Editing a minibinder against a TetR family regulatory protein

The target is a TetR family regulatory protein from Bacillales, possibly a single domain of it.

Target sequence: MLQEERKKELKKQIFFTSIKLFKEYGYDNVTVEKIASSCGIAKGTFFNYFPKKEHVLLYLGSSQNEYLQEVTQKYKDVKMKQRILFIFKELLFIYLENSDLLKLTLSETIRSALKDESRNIDLFKETMTTLIEEAKINKTINTRFDSKYNCLCSCRNLF

Starting binder sequence: MSVEELSEDELAEAFLLFLIDEIARAFGFSPEETRSLRAFLRRAKNGAPRAEIDEFFERLAAQ

Here is the predicted structure of the unmutated complex.
Amino acid sequence: MLQEERKKELKKQIFFTSIKLFKEYGYDNVTVEKIASSCGIAKGTFFNYFPKKEHVLLYLGSSQNEYLQEVTQKYKDVKMKQRILFIFKELLFIYLENSDLLKLTLSETIRSALKDESRNIDLFKETMTTLIEEAKINKTINTRFDSKYNCLCSCRNLF
Amino acid sequence: MSVEELSEDELAEAFLLFLIDEIARAFGFSPEETRSLRAFLRRAKNGAPRAEIDEFFERLAAQ
Repeated sequence: MLQEERKKELKKQIFFTSIKLFKEYGYDNVTVEKIASSCGIAKGTFFNYFPKKEHVLLYLGSSQNEYLQEVTQKYKDVKMKQRILFIFKELLFIYLENSDLLKLTLSETIRSALKDESRNIDLFKETMTTLIEEAKINKTINTRFDSKYNCLCSCRNLF
Repeated sequence: MSVEELSEDELAEAFLLFLIDEIARAFGFSPEETRSLRAFLRRAKNGAPRAEIDEFFERLAAQ
């Protein structure tokens, strides 16, 4: 296995172990020491991949954005209304499966975006904008919906 | 109220309600369809089984 492949596998192991522990014990009750010990690594090795415990939440958000991109490529065989509803259902399942962690991830995503430390919210906006533009091109939705201005409401600072 | 003043739960719910409203506007959902989707979000948050969620979206998509 190439050195870069080993690094990617270790980062995934640390990530999944962290998420499992966060779900089992609660985010605030899990230390980096507990994560590292569960992975069989030194605490310093954890920090090589995640400078802070909170960065695991940003990585979770990044992984969910990648999944969303995959999901938006599904359902191309159905009418756009059905496709959007099924994509929203997938988002709802992500929320329900990870409700406590998703709330923390969203809070950390917003905080990190204000500091320019993460592109998670930008990537989400890009994915949703692309989907809406596809719907406009296919003339299957109301053309008054302007994807460029989809963030002018009270959630503007989220996007 | 600014985003920083919301609890994590309130923020997540506000985000999902925002998405529901954008979907409704984009696809011209009736007020009844929009209310149904919003009410179902609450049902799902309160522990609706996955099969019930799947059936709801199948029915809504068929309309």

Every structure and binding outcome here is a computed prediction, not a measurement.

The first edit is F15L, in the binder's first helix, where Phe15 rests against the target's Leu106 and Phe124. Predicted affinity is lower than for the starting sequence, which remains the parent. The variant cannot be placed reliably on the target, so its contacts are unknown. Leucine is hydrophobic too, but it may fill this space less well than a broad, flat ring.

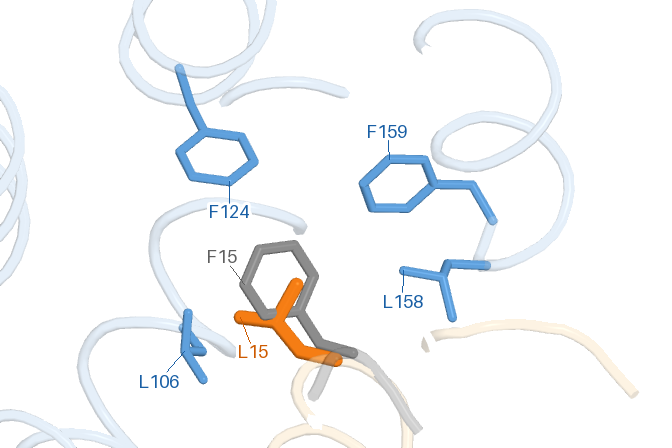
F15L near target Leu106 and Phe124, with the old side chain in gray, the new one in orange and target residues in blue. In every panel, a dashed line is a polar contact in that particular model; only those that persist from model to model count as bonds in the text.

I53T changes an isoleucine in the third helix that lies against the target's Lys89 and Phe93. This variant comes out behind in the prediction and is dropped. Its position on the target is uncertain, but a smaller side chain bearing a hydroxyl is plausibly a poorer partner for a phenyl ring.

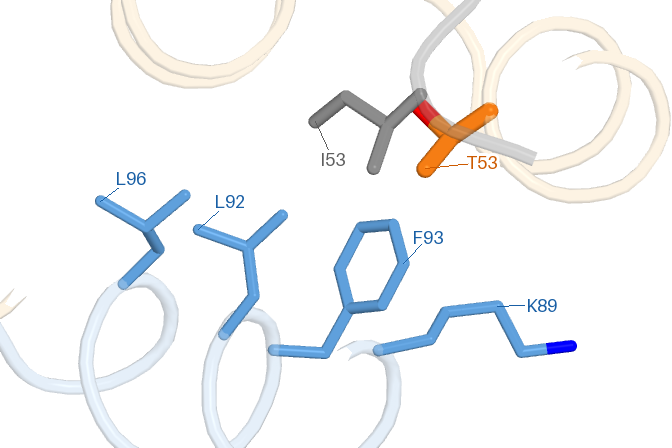
I53T beside target Lys89, Leu92, Phe93 and Leu96.

E22R reverses the charge of a first-helix residue that touches the target's Phe145. Predicted affinity is about the same, and the parent sequence stays. Arg22 only grazes Phe145, while hydrophobic contacts elsewhere are both gained and lost. The position does not appear to depend on a negative charge.

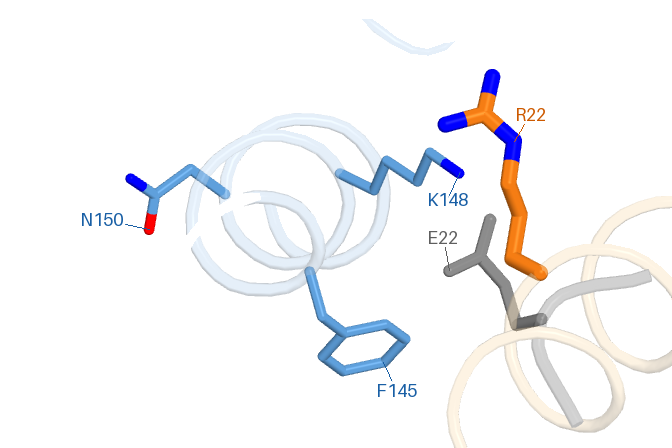
E22R with target Phe145, Lys148 and Asn150.

F15Y+E22I+I53V edits three binder residues at once. On the target, Phe15 meets Leu106 and Phe124, Glu22 meets Phe145, and Ile53 meets Lys89 and Phe93. The predicted effect is negative, so the set is discarded. No dependable complex emerges. Burying a new hydroxyl at position 15 or shortening the side chain at 53 could each be costly, but the edits cannot be separated.

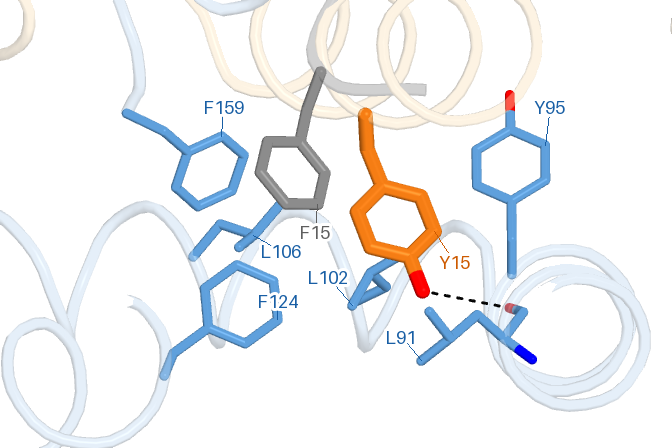
F15Y among target Tyr95, Leu106, Phe124 and Phe159.

L16D+L37M+L60Q replaces one leucine in each helix. Leu16 lies against the target's Tyr95, Leu37 brushes its Phe88, and Leu60 touches its Leu85. The variant falls behind the parent sequence in the prediction, and the model cannot settle on how it sits. Two nonpolar contact residues become charged or polar, a likely penalty, though no single edit can be blamed.

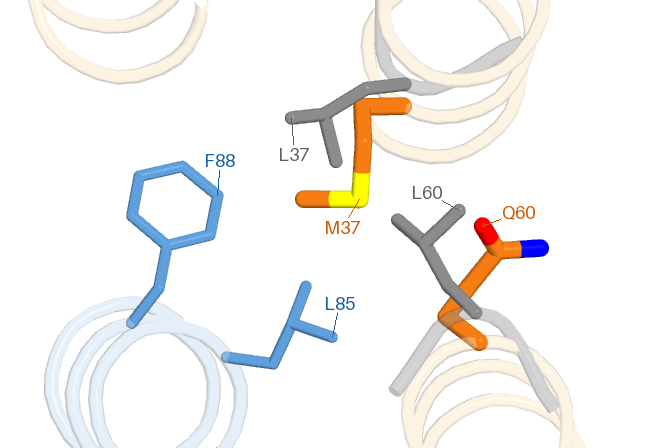
L60Q and L37M near target Leu85 and Phe88.

In A12K+E33V+K45E, the binder's Ala12 and Lys45 both start out touching the target's Tyr95, while Glu33 forms a salt bridge with the target's Lys81. Predicted affinity is lower, and these edits are left behind. The modeled arrangement is too uncertain to read. Valine cannot keep the salt bridge, and a long lysine may not fit where alanine did, so either could contribute.

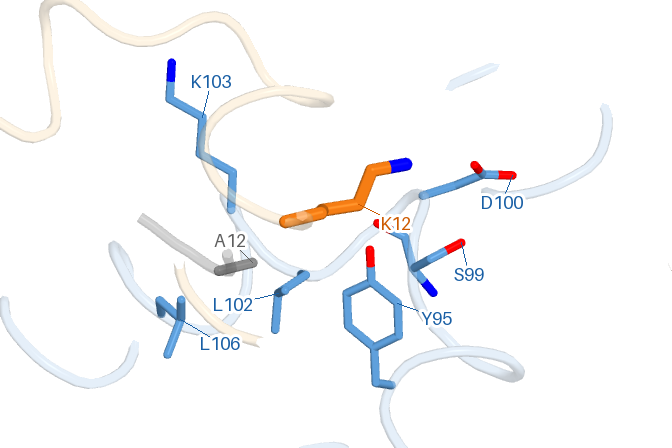
A12K near target Tyr95, Asp100, Lys103 and Leu106.

R50K swaps one positive residue for another in the third helix, where Arg50 leans on the target's Phe93. The prediction is essentially unchanged, so Arg50 stays. Lys50 keeps the contact, although binder Lys45 loses touch with target Tyr95. Either long side chain seems able to cover the ring.

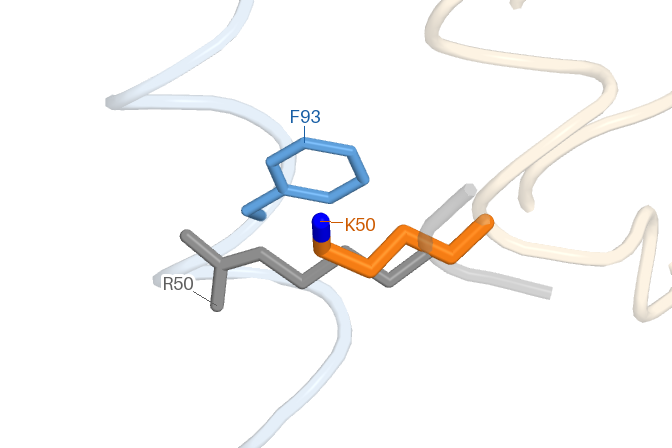
R50K beside target Phe93.

K45L edits the second helix, where Lys45 lies against the target's Tyr95. Predicted affinity is much higher, and this variant becomes the parent sequence. Leu45 keeps the Tyr95 contact, and binder Asp54 gains one with target Phe93. The partner at position 45 is the same, so the likely difference is chemistry: leucine offers the aromatic ring a nonpolar surface without bringing a charge that prefers to stay in water.

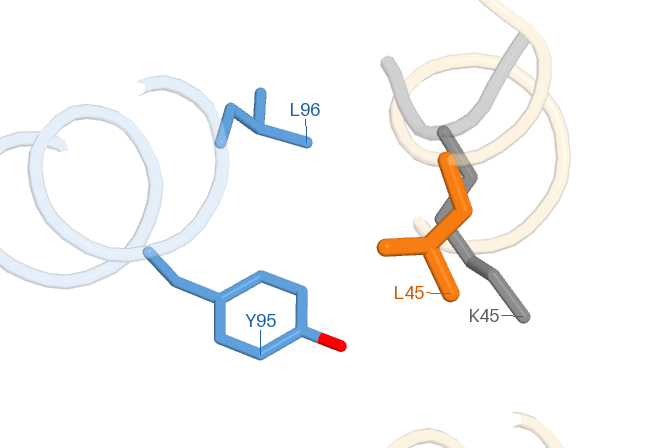
K45L next to target Tyr95 and Leu96.

R25N+F27Y+F29Y covers the end of the first helix and the following loop. Arg25 lightly touches the target's Thr143 and Cys151, Phe27 nestles among its Met80, Ile84, Ile132, Ala135 and Ile141, and Phe29 meets its Lys81 and Leu85. The predicted effect is strongly negative, and the parent sequence is kept. Asn25 just reaches target Phe145. Tyr27 makes a hydrogen bond to the backbone of target Leu131 but loses Ile132, and Tyr29 loses Leu85. Hydroxyls may be unwelcome on this greasy surface even when one finds a partner, though the loss of Arg25 could also matter.

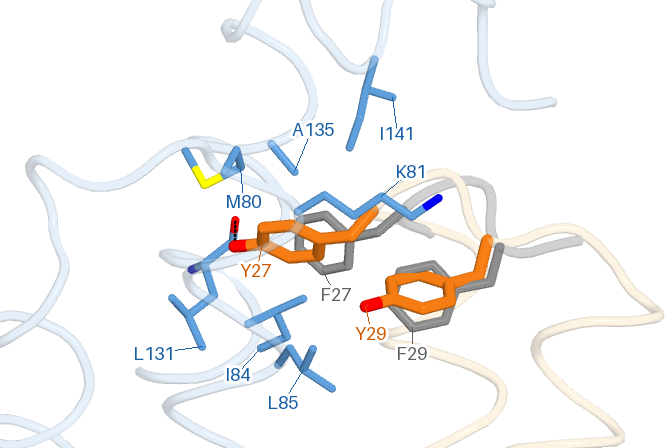
F27Y and F29Y with target Met80, Lys81, Ile84, Leu85 and Leu131.

R25S+L45R+A48M changes the lightly engaged Arg25, the Leu45 that covers target Tyr95, and Ala48, a loop residue with no lasting contact. The variant comes out far behind in the prediction and is set aside. Ser25 and Met48 make no stable contacts, and Arg45 leaves Tyr95, merely skimming the target's Leu96. Binder Phe15 also loses target Leu106. Returning a charge to position 45 is the natural suspect given K45L, but it is not tested alone.

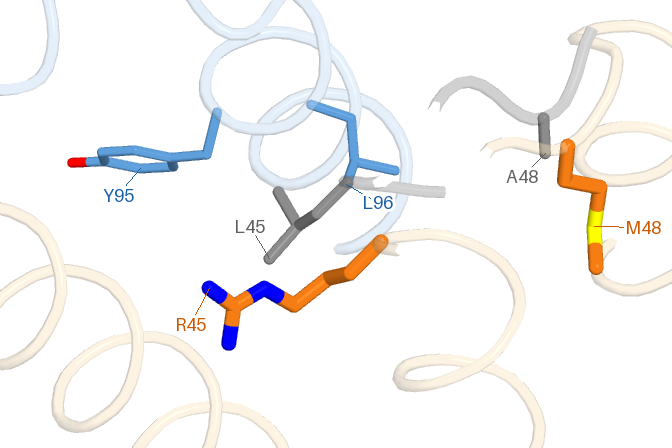
L45R and A48M, shown with target Tyr95 and Leu96.

A14R+F18Y+L19V falls within the first helix. Ala14 has no regular partner, Phe18 touches the target's Cys155 and Leu158, and Leu19 touches its Phe124. The predicted effect is positive, and all three edits join K45L in the parent sequence. Arg14 brushes target Leu158, Tyr18 adds Leu152 to the ring's contacts, and Val19 reaches both Phe88 and Phe124. The longer aromatic and the compact, branched valine may fit this surface more closely, but the credit belongs to the set.

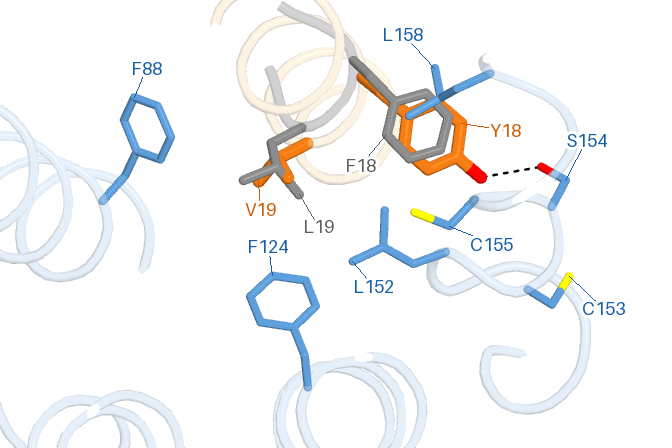
F18Y and L19V with target Phe88, Phe124, Leu152, Cys155 and Leu158.

F15Y+V19A+I23V alters three residues along one face of that helix. Phe15 contacts the target's Leu106 and Phe124, Val19 its Phe88 and Phe124, and Ile23 its Ile84. Predicted affinity drops sharply, so none is kept. Tyr15 holds Leu106 but loses Phe124, Ala19 makes no steady contact, and Val23 only grazes Ile84 and Met128. Trimming two side chains probably leaves gaps in the hydrophobic center, with the tyrosine possibly adding to the cost.

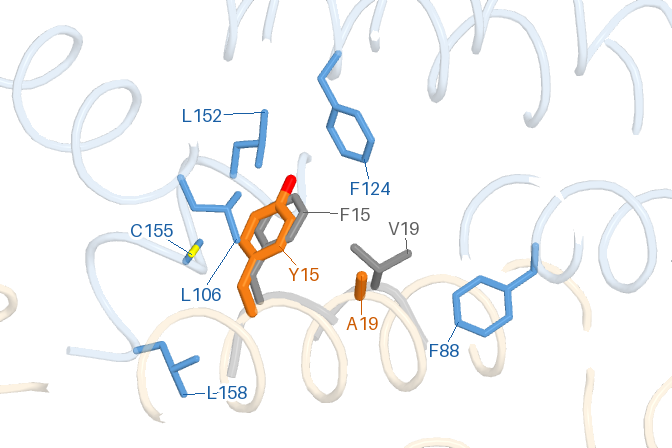
F15Y and V19A near target Phe88, Leu106 and Phe124.

In V3L+R14H+F15Y, Val3 near the binder's N terminus starts against the target's Ile110 and Phe159, Arg14 is just in reach of its Leu158, and Phe15 is against its Leu106 and Phe124. The prediction puts this variant far behind, and the parent sequence stands. Leu3 keeps both partners, His14 loses its light contact, and Tyr15 trades Phe124 for Leu158. Binder Val19 also loses target Phe88. Each variant with Tyr15 has fared worse, which suggests the hydroxyl fits poorly, although it always comes with other edits.

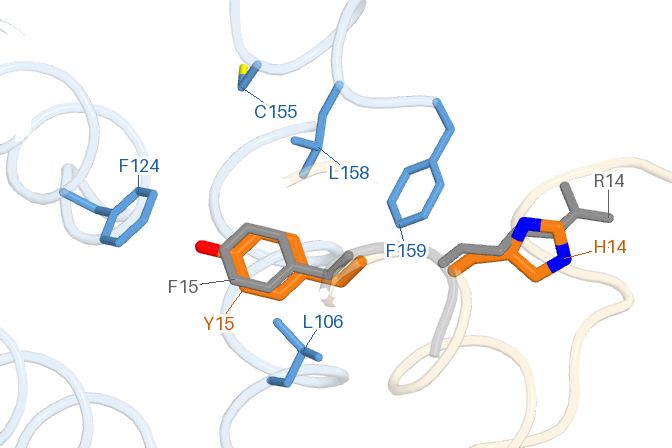
F15Y and R14H near target Leu106, Phe124 and Leu158.

L16D now appears alone, replacing the first-helix leucine that rests on the target's Tyr95. Predicted affinity is much lower, and Leu16 is retained. Asp16 hardly reaches the ring, and binder Ala12 loses Tyr95 as well. A short, charged side chain probably leaves this aromatic surface poorly covered, echoing the preference seen at position 45.

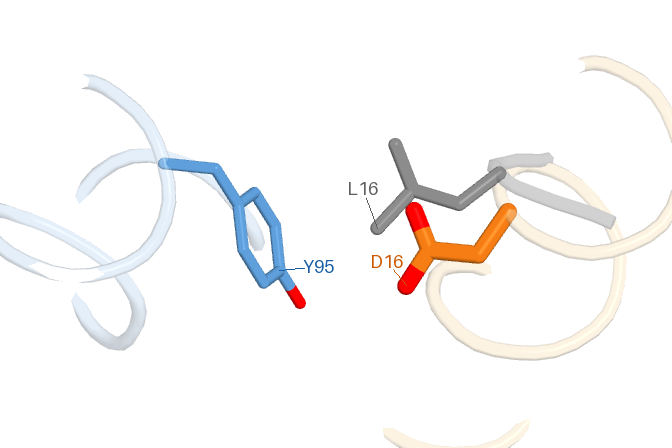
L16D beside target Tyr95.

A44Y enlarges a second-helix alanine that sits just within reach of the target's Leu92 and Leu96. The predicted effect is large and negative, so alanine stays. Tyr44 makes fuller contact with both leucines, but binder Leu45 loses target Tyr95 and binder Tyr18 loses target Leu152. The bulky ring seems to gain its own contacts by displacing more useful ones.

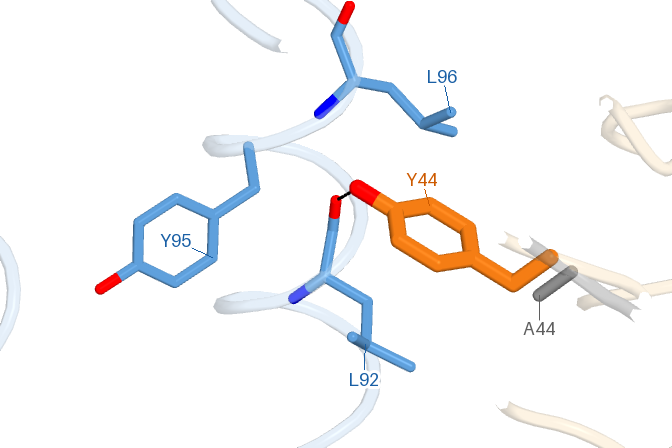
A44Y with target Leu92, Tyr95 and Leu96.

E8N+Y18F+L60M edits the first and third helices. Glu8 lies against the target's Lys103 and Leu104, Tyr18 against its Leu152, Cys155 and Leu158, and Leu60 against its Leu85. The variant comes out behind in the prediction and is not carried forward. Asn8 exchanges its old contacts for a hydrogen bond to target Ser107, Phe18 has no consistent partner, and Met60 keeps Leu85. The lost contacts at positions 8 and 18 are plausible causes, though phenylalanine did reach the target from position 18 in an earlier parent.

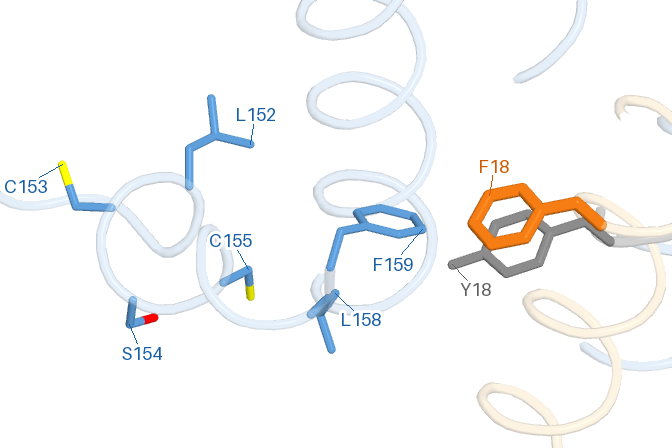
Y18F near target Leu152, Cys155 and Leu158.

L60M by itself changes the third-helix leucine that touches the target's Leu85. Predicted affinity holds about level, and the parent sequence is unchanged. Met60 keeps that contact, while binder Tyr18 loses target Leu152. Either hydrophobic side chain seems to serve here, which points to E8N, Y18F or both as the source of the previous decline.

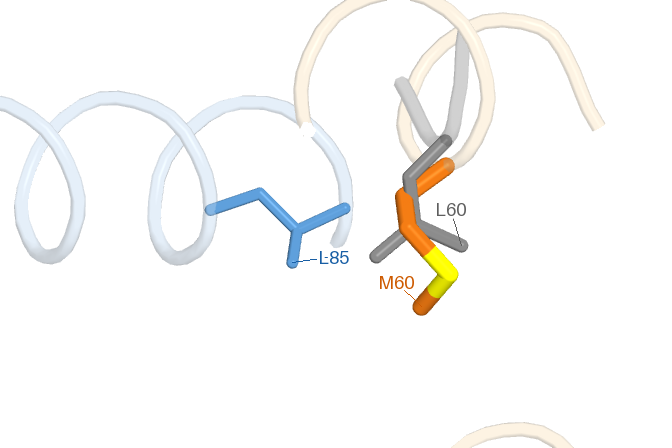
L60M beside target Leu85.

The best design overall is A14R+F18Y+L19V+K45L. Its predicted affinity is much higher than that of the starting sequence, and its interface is modeled with confidence.

Final binder sequence: MSVEELSEDELAERFLLYVIDEIARAFGFSPEETRSLRAFLRRALNGAPRAEIDEFFERLAAQ

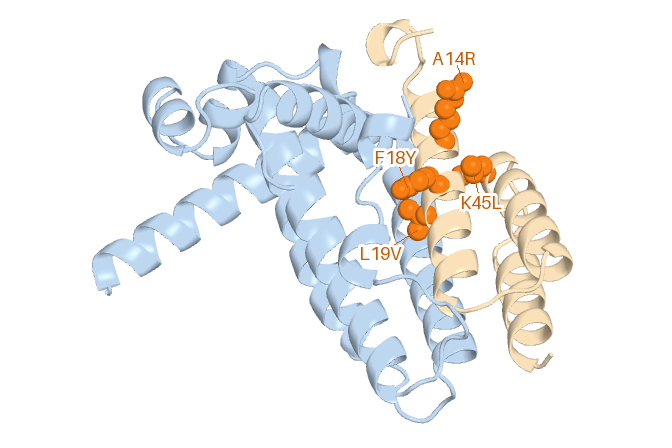
The final complex, with the target in pale blue, the binder in pale orange and side chains that differ from the start as orange spheres.

The predictions favor a binder that covers this target's hydrophobic surface with closely fitting, nonpolar side chains. The clearest evidence is at the target's Tyr95, where single edits support leucine over a charged residue at both binder positions 16 and 45. Single edits also favor phenylalanine over leucine at position 15, against target Leu106 and Phe124, and isoleucine over threonine at position 53, against target Phe93.

With less certainty, because the edits came in groups, the predictions favor binder Val19 and Ile23 against target Phe88, Phe124 and Ile84, binder Tyr18 with Arg14 near target Leu158, and phenylalanine at binder positions 27 and 29. Binder Phe57 contacts target Leu85, Phe88, Lys89 and Leu92 but is never edited. Binder Asp9, Glu33 and Asp54 form modeled salt bridges with target Lys103, Lys81 and Lys89, whose individual value is untested.

Binder positions 22, 50 and 60 tolerate arginine, lysine and methionine, respectively. The predictions argue against charged binder residues facing Tyr95 and a bulky ring at position 44, and more tentatively against added hydroxyls at 15, 27 and 29 or further trimming at 19 and 23.